# Editing a nanobody against a Fulvivirga two-component response regulator

The target is a two-component response regulator from Fulvivirga: MLVDDNEIDIFINQKILEFNRFAKKLLTFNSGRTALDYLGSSALEDLPEVIFLDLNMPVIDGFRFLYEFSKFPEKIKKKSSIVILTSSDNLRDKEKVKVNVDVIQFLSKPLNDQKVDKIRMMLQKV

The starting nanobody, numbered sequentially along its chain: QWQLVESGGGLVQAGGSLRLSCTASGFTLSNRNSAWYRQTAGNEREWVAFIEPDGDTWYAKSVKGRFTISRDNAKNTVYLQMNSLKPEDTAVYYCATRVFSIPVEEDKDYWGQGTPVTVSS

Computed backbone of the complex, before any changes:
Amino acid sequence: MLVDDNEIDIFINQKILEFNRFAKKLLTFNSGRTALDYLGSSALEDLPEVIFLDLNMPVIDGFRFLYEFSKFPEKIKKKSSIVILTSSDNLRDKEKVKVNVDVIQFLSKPLNDQKVDKIRMMLQKV
Amino acid sequence: QWQLVESGGGLVQAGGSLRLSCTASGFTLSNRNSAWYRQTAGNEREWVAFIEPDGDTWYAKSVKGRFTISRDNAKNTVYLQMNSLKPEDTAVYYCATRVFSIPVEEDKDYWGQGTPVTVSS
Repeated sequence: MLVDDNEIDIFINQKILEFNRFAKKLLTFNSGRTALDYLGSSALEDLPEVIFLDLNMPVIDGFRFLYEFSKFPEKIKKKSSIVILTSSDNLRDKEKVKVNVDVIQFLSKPLNDQKVDKIRMMLQKV
Repeated sequence: QWQLVESGGGLVQAGGSLRLSCTASGFTLSNRNSAWYRQTAGNEREWVAFIEPDGDTWYAKSVKGRFTISRDNAKNTVYLQMNSLKPEDTAVYYCATRVFSIPVEEDKDYWGQGTPVTVSS
């Protein structure tokens, strides 16, 4: 799942994920609200394994998204891991998200092959 | 040859601590991502902790606040300090590192043989 209000960034990162064959199904949302509504209303088998989340979004920013996500039932939260994907390498923002138990990584935009491979390593089931 | 060797596993009582070591030979760990995984009988391996070349660390939900991953570049060794151990932490622990070459097709995970940890109640 990609959650980012910037349609150009969604397109670029979607193409990188598709090229790397990262996922069989890729969901894109241009607002935090619509992404949260999907997560709260979908069957467990339709939930994403990975959420790429932008921090800088209007109305519901990435930090508010993380707060709302933390309120979901454990069975929903266990299904999905959150990767922050943002335009800034701001150390204060990184420190704020690192304390969040649902966040497994902080990456700068755009994705590339090496960033995708790092997430693959972290999520590897053997 | 390129090799990872885990050590430091054993039997410990609940609430106890262990430190696992993973030493690389034939290559350096300082410029690579390294991770700890664990596997319980009959289950898939699960990710436990991750350390980046810049020293940044990330943890699985189940171990956050109890386990600490670290690296000593001079000893070419990655550690997992496990505190407040629980019976559910009983597993075989594996260290892994990924060599990200410029040709992606040469990317390869290096794994150790594993070190067993048993936490008794």

Structures and outcomes alike are computed rather than measured, with each effect reflecting how a model rates the predicted interface.

## Trial 1: S34T

S34T, in CDR1, leaves predicted binding about the same, so the starting design remains the baseline. Serine has no steady target contact, and the slightly larger threonine only grazes target M121.

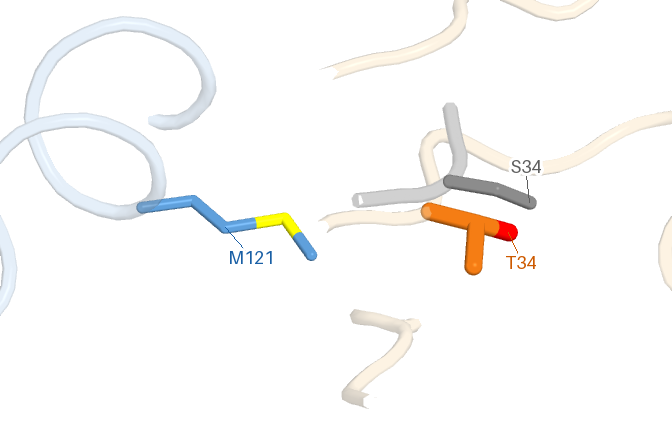
S34T beside target M121, with the old side chain gray, the new one orange and the target blue. Throughout, dashed lines are the polar contacts of just the one model drawn; the discussion ignores those that don't recur across predictions.

## Trial 2: A35I/W58K/F100R

A35I/W58K/F100R ranks far worse and is dropped. In the baseline, CDR2's W58 lies against target K98, I104, Q105, F106 and M122. CDR1's A35 brushes target M121, and CDR3's F100 meets target D117. The variant cannot be placed reliably on the target. Losing the broad tryptophan ring is a plausible cause, but no edit is isolated.

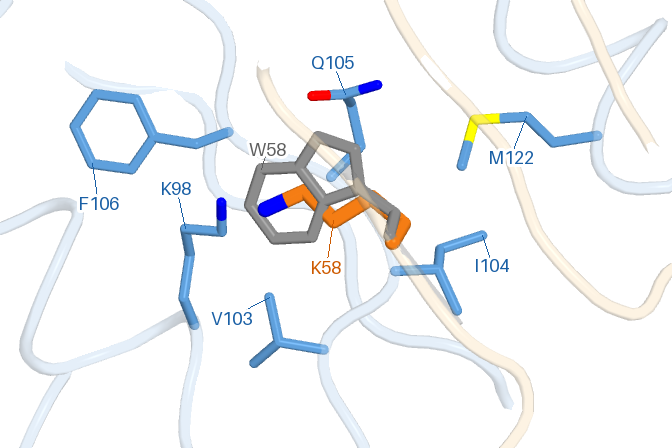
W58K laid onto the baseline pose, near target K98, I104, Q105, F106 and M122.

## Trial 3: D107R/D109T

D107R/D109T, in CDR3, brings a large predicted gain and becomes the baseline. Binder D107 sits close to the similarly negative target D117, whereas arginine forms salt bridges with target D113 and D117 and rests against Q114. Binder position 109 merely trades a faint contact with target Q124 for one with M121. Turning repulsion into attraction probably helps, though the gain belongs to the pair.

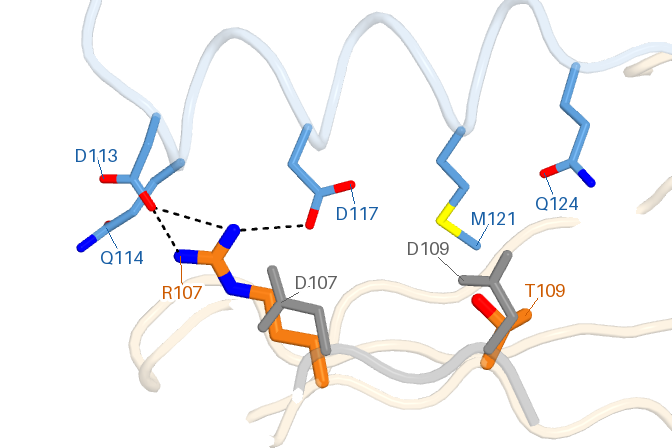
D107R/D109T with target D113, Q114, D117, M121 and Q124.

## Trial 4: F100V

F100V is predicted to improve binding and is carried forward. The CDR3 phenylalanine lies along target helix residues Q114, D117, K118 and M121, while valine has no steady contact. Binder N33 and F50 now reach target M121, although binder R107 loses its bridge to target D113. Removing the ring may let neighbouring side chains settle against the helix.

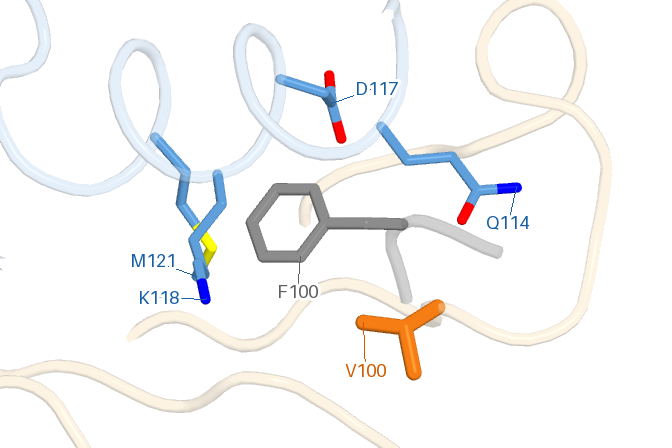
F100V with target Q114, D117, K118 and M121.

## Trial 5: F50L/V104Q

With F50L/V104Q, the modelled interaction gets much weaker, and the baseline stays. In CDR2, leucine keeps phenylalanine's contacts with target K118 and M122 but misses M121. In CDR3, glutamine gives up the packing that valine now makes against target D113, Q114 and D117. Either loss of nonpolar contact could be responsible.

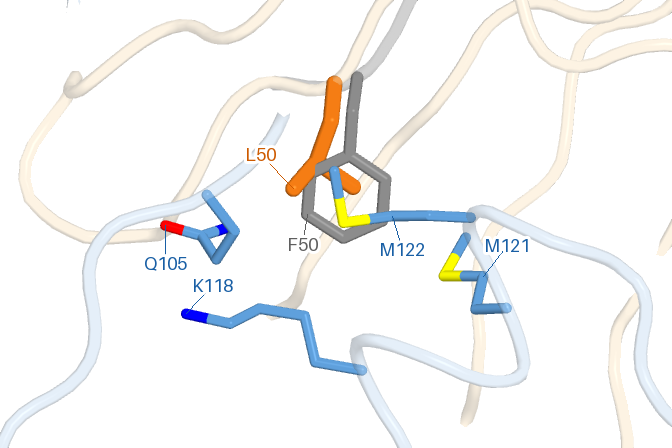
F50L with target Q105, K118, M121 and M122.

## Trial 6: T57E/R107Q

T57E/R107Q produces a large predicted loss and is discarded. CDR2 position 57 keeps its hydrogen bond to target K98, which uses the binder's backbone. Neutral glutamine at binder position 107 loses the salt bridge to target D117. The missing charge is the likelier explanation, though T57E may contribute.

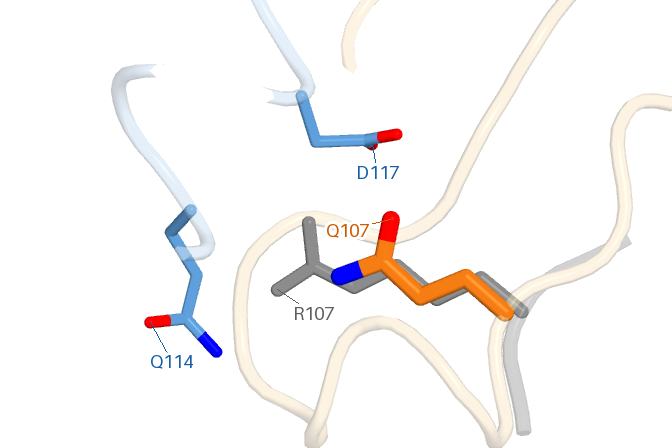
R107Q with target Q114 and D117.

## Trial 7: W58E/R107T

W58E/R107T is predicted to impair binding severely, leaving the baseline in place. The edits remove both the ring spanning target I104, F106 and M122 and the charge paired with target D117. No dependable pose emerges, perhaps because two separate anchors disappear together.

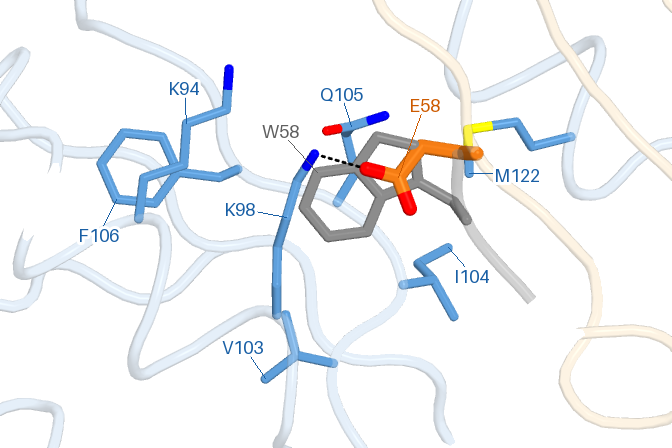
W58E with target K94, K98, I104, Q105, F106 and M122.

## Trial 8: S34T/V99D/K108E

S34T/V99D/K108E ranks better, and all three edits join the baseline. Binder position 34 still only skims target M121, while CDR3 positions 99 and 108 have no steady target contact before or after. The contacts do not explain the gain. S34T alone makes no clear difference in trial 1, although on another baseline.

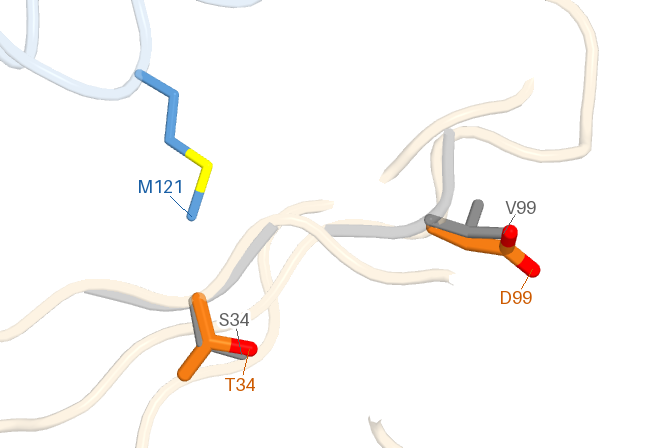
S34T/V99D with target M121.

## Trial 9: F50D/E52Y/V104L

F50D/E52Y/V104L greatly weakens the modelled interaction and is set aside. Aspartate loses the ring's packing against target K118, M121 and M122. Tyrosine at CDR2 position 52 still touches target K118 but cannot form glutamate's salt bridge. Leucine preserves valine's contacts, while binder R107 loses its bridge to target D117. A charge beside the methionines and the broken ion pairs may all contribute.

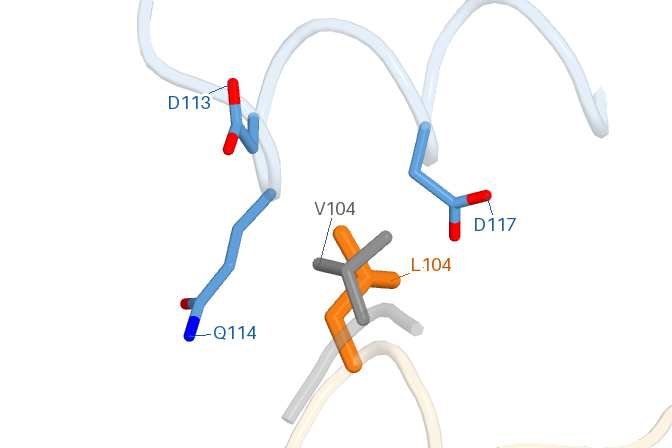
V104L with target D113, Q114 and D117.

## Trial 10: N33H/Y59I/R98L

N33H/Y59I/R98L ranks far worse and is not kept. CDR1 position 33 shifts from target M121 to K118, and CDR2 position 59 loses its light touch on target V103 and I104. At CDR3 position 98, leucine retains arginine's packing against target D117 and M121 but loses the salt bridge to D117. That charge may matter, though the edits cannot be separated.

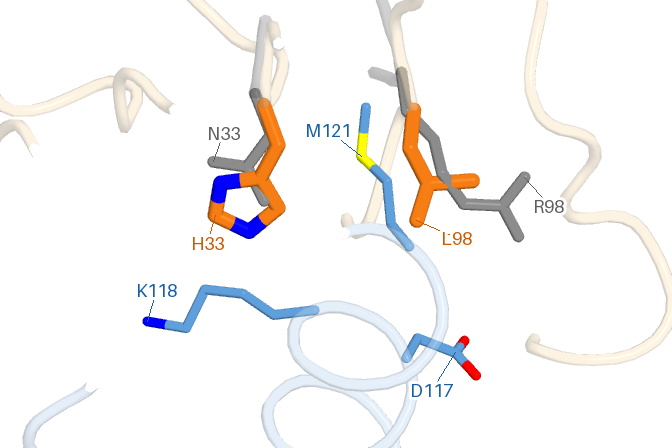
N33H/R98L with target D117, K118 and M121.

## Trial 11: D56P

D56P gives a predicted loss, so aspartate stays. This CDR2 residue bridges target helix residues K94 and K98, while proline engages neither. The backbone hydrogen bond from binder T57 to target K98 also disappears, suggesting that proline alters the loop as well as removing a charge.

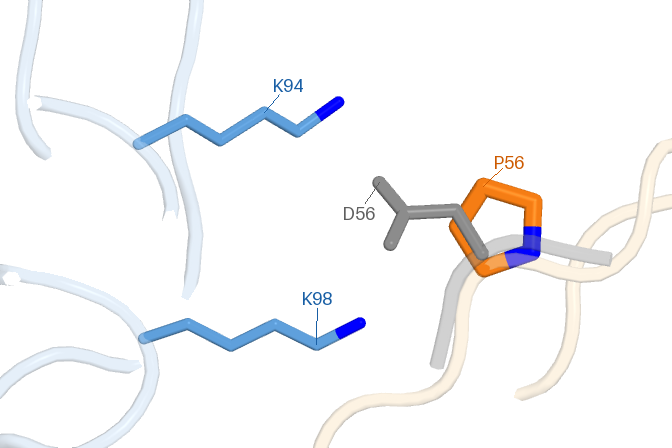
D56P with target K94 and K98.

## Trial 12: T97I

T97I, in CDR3, is predicted to impair binding sharply and is dropped. Threonine and isoleucine both make only glancing contact with target M121, so the contacts leave this result unexplained.

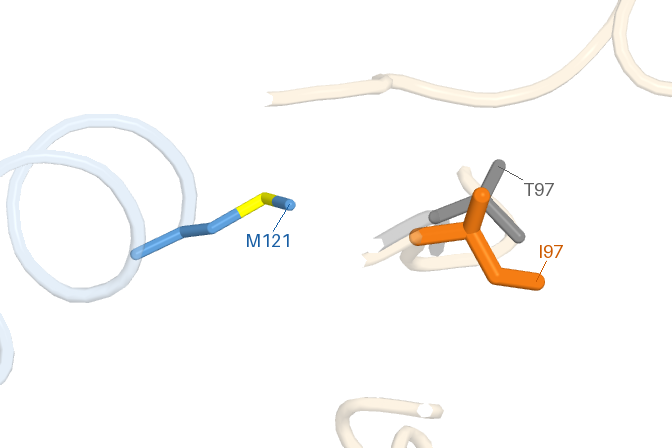
T97I with target M121.

## Trial 13: A96M/V104S

For A96M/V104S, both in CDR3, the predicted loss is large, and the baseline holds. Methionine presses against target M121 and V126, where alanine only brushes M121. Serine replaces valine's packing along target D113, Q114 and D117 with hydrogen bonds to D113. The new contacts may fail to repay that lost packing, or methionine may be too bulky.

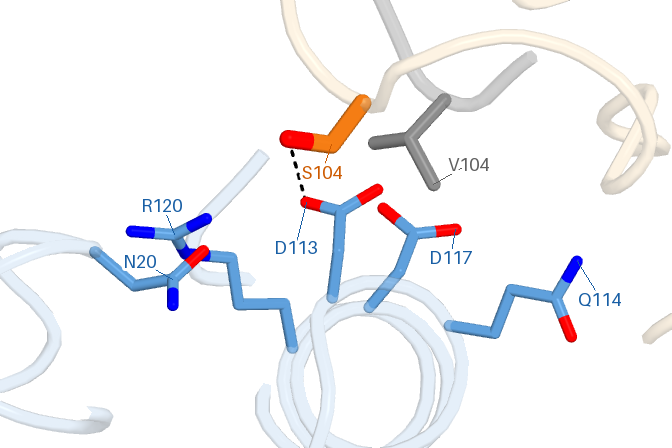
V104S with target N20, D113, Q114, D117 and R120.

## Trial 14: W58Y/Y59F

W58Y/Y59F, in CDR2, ranks worse and is discarded. Tyrosine keeps most of tryptophan's contacts, including a hydrogen bond to target Q105, but misses target F106. Binder position 59 loses its marginal contact with target V103 and I104. Reduced coverage of this patch could explain the decline.

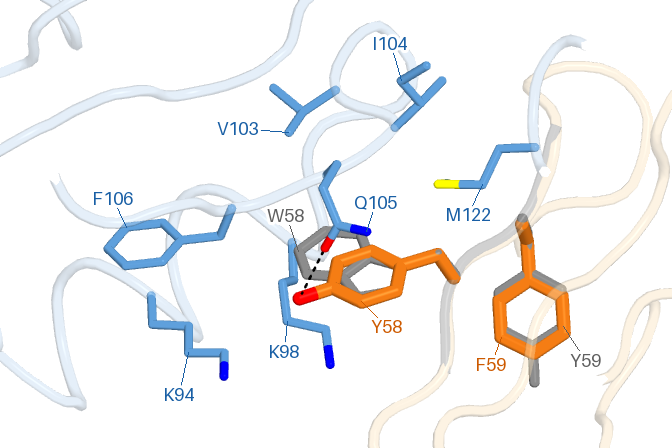
W58Y/Y59F with target K98, V103, I104, Q105, F106 and M122.

## Trial 15: T34F/W58Y/R98Y

T34F/W58Y/R98Y makes the modelled interaction far weaker and is not adopted. Here binder Y58 retains all of tryptophan's partners, while binder F34 loses a faint contact with target M121. Binder Y98 still meets target M121 but gives up the salt bridge to D117. As in trial 10, losing that arginine is a plausible but unisolated cause.

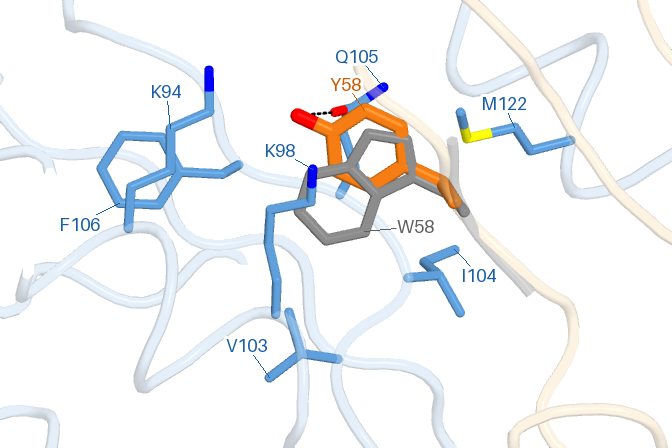
W58Y with target K98, I104, Q105, F106 and M122.

## Trial 16: R107K

R107K leaves predicted binding essentially unchanged, and the baseline keeps arginine. Lysine preserves the salt bridge to target D117 and adds a hydrogen bond to target Q114. Positive charge therefore seems more important here than arginine's particular shape.

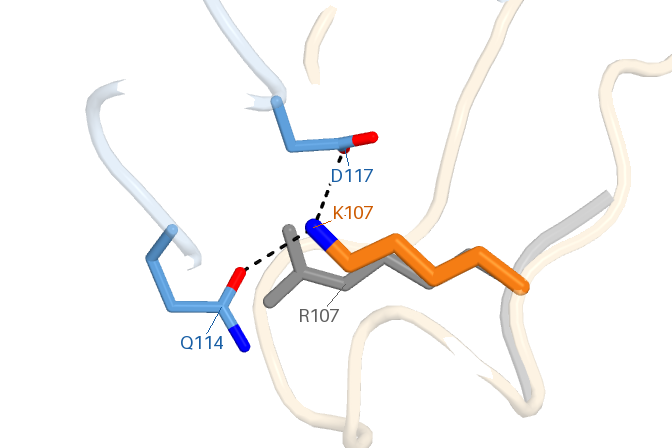
R107K with target Q114 and D117.

## The design with S34T/V99D/F100V/D107R/K108E/D109T

The best design overall combines the edits of trials 3, 4 and 8. It ranks far better than the start and has a confidently predicted interface.

Its sequence is: QWQLVESGGGLVQAGGSLRLSCTASGFTLSNRNTAWYRQTAGNEREWVAFIEPDGDTWYAKSVKGRFTISRDNAKNTVYLQMNSLKPEDTAVYYCATRDVSIPVEERETYWGQGTPVTVSS

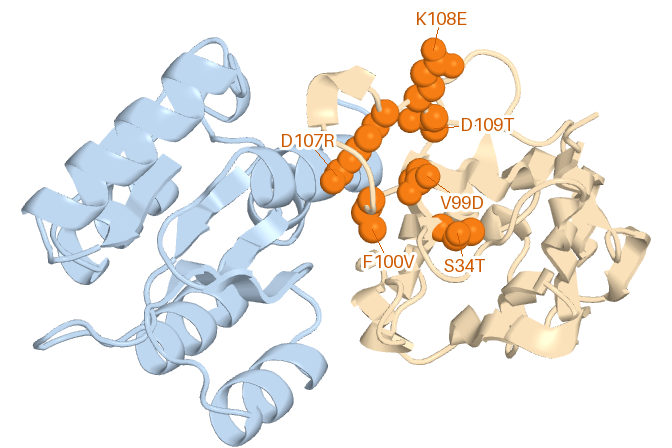
The final complex, with the target pale blue, the binder pale orange and side chains that differ from the start as orange spheres.

## What this target wants from a binder

The predictions favor matching charges locally. Target D117 suits positive side chains at binder positions 98 and 107, with arginine or lysine serving at 107. The target's lysines suit acids: binder D56 pairs with target K94 and K98, and binder E52 with target K118.

They also favor aromatic cover over the target's nonpolar patch, with binder F50 on target M121 and M122, and binder W58 across target I104, F106 and M122. Framework W47 adjoins them in the model but is untested. In CDR3, valine is preferred to phenylalanine at position 100, and V104 supplies nonpolar packing against the target helix.

The predictions argue against proline at binder position 56 and isoleucine at 97. Combined edits also suggest avoiding smaller side chains at binder positions 50 and 58, polar ones at 104, and loss of positive charge at 98 or 107.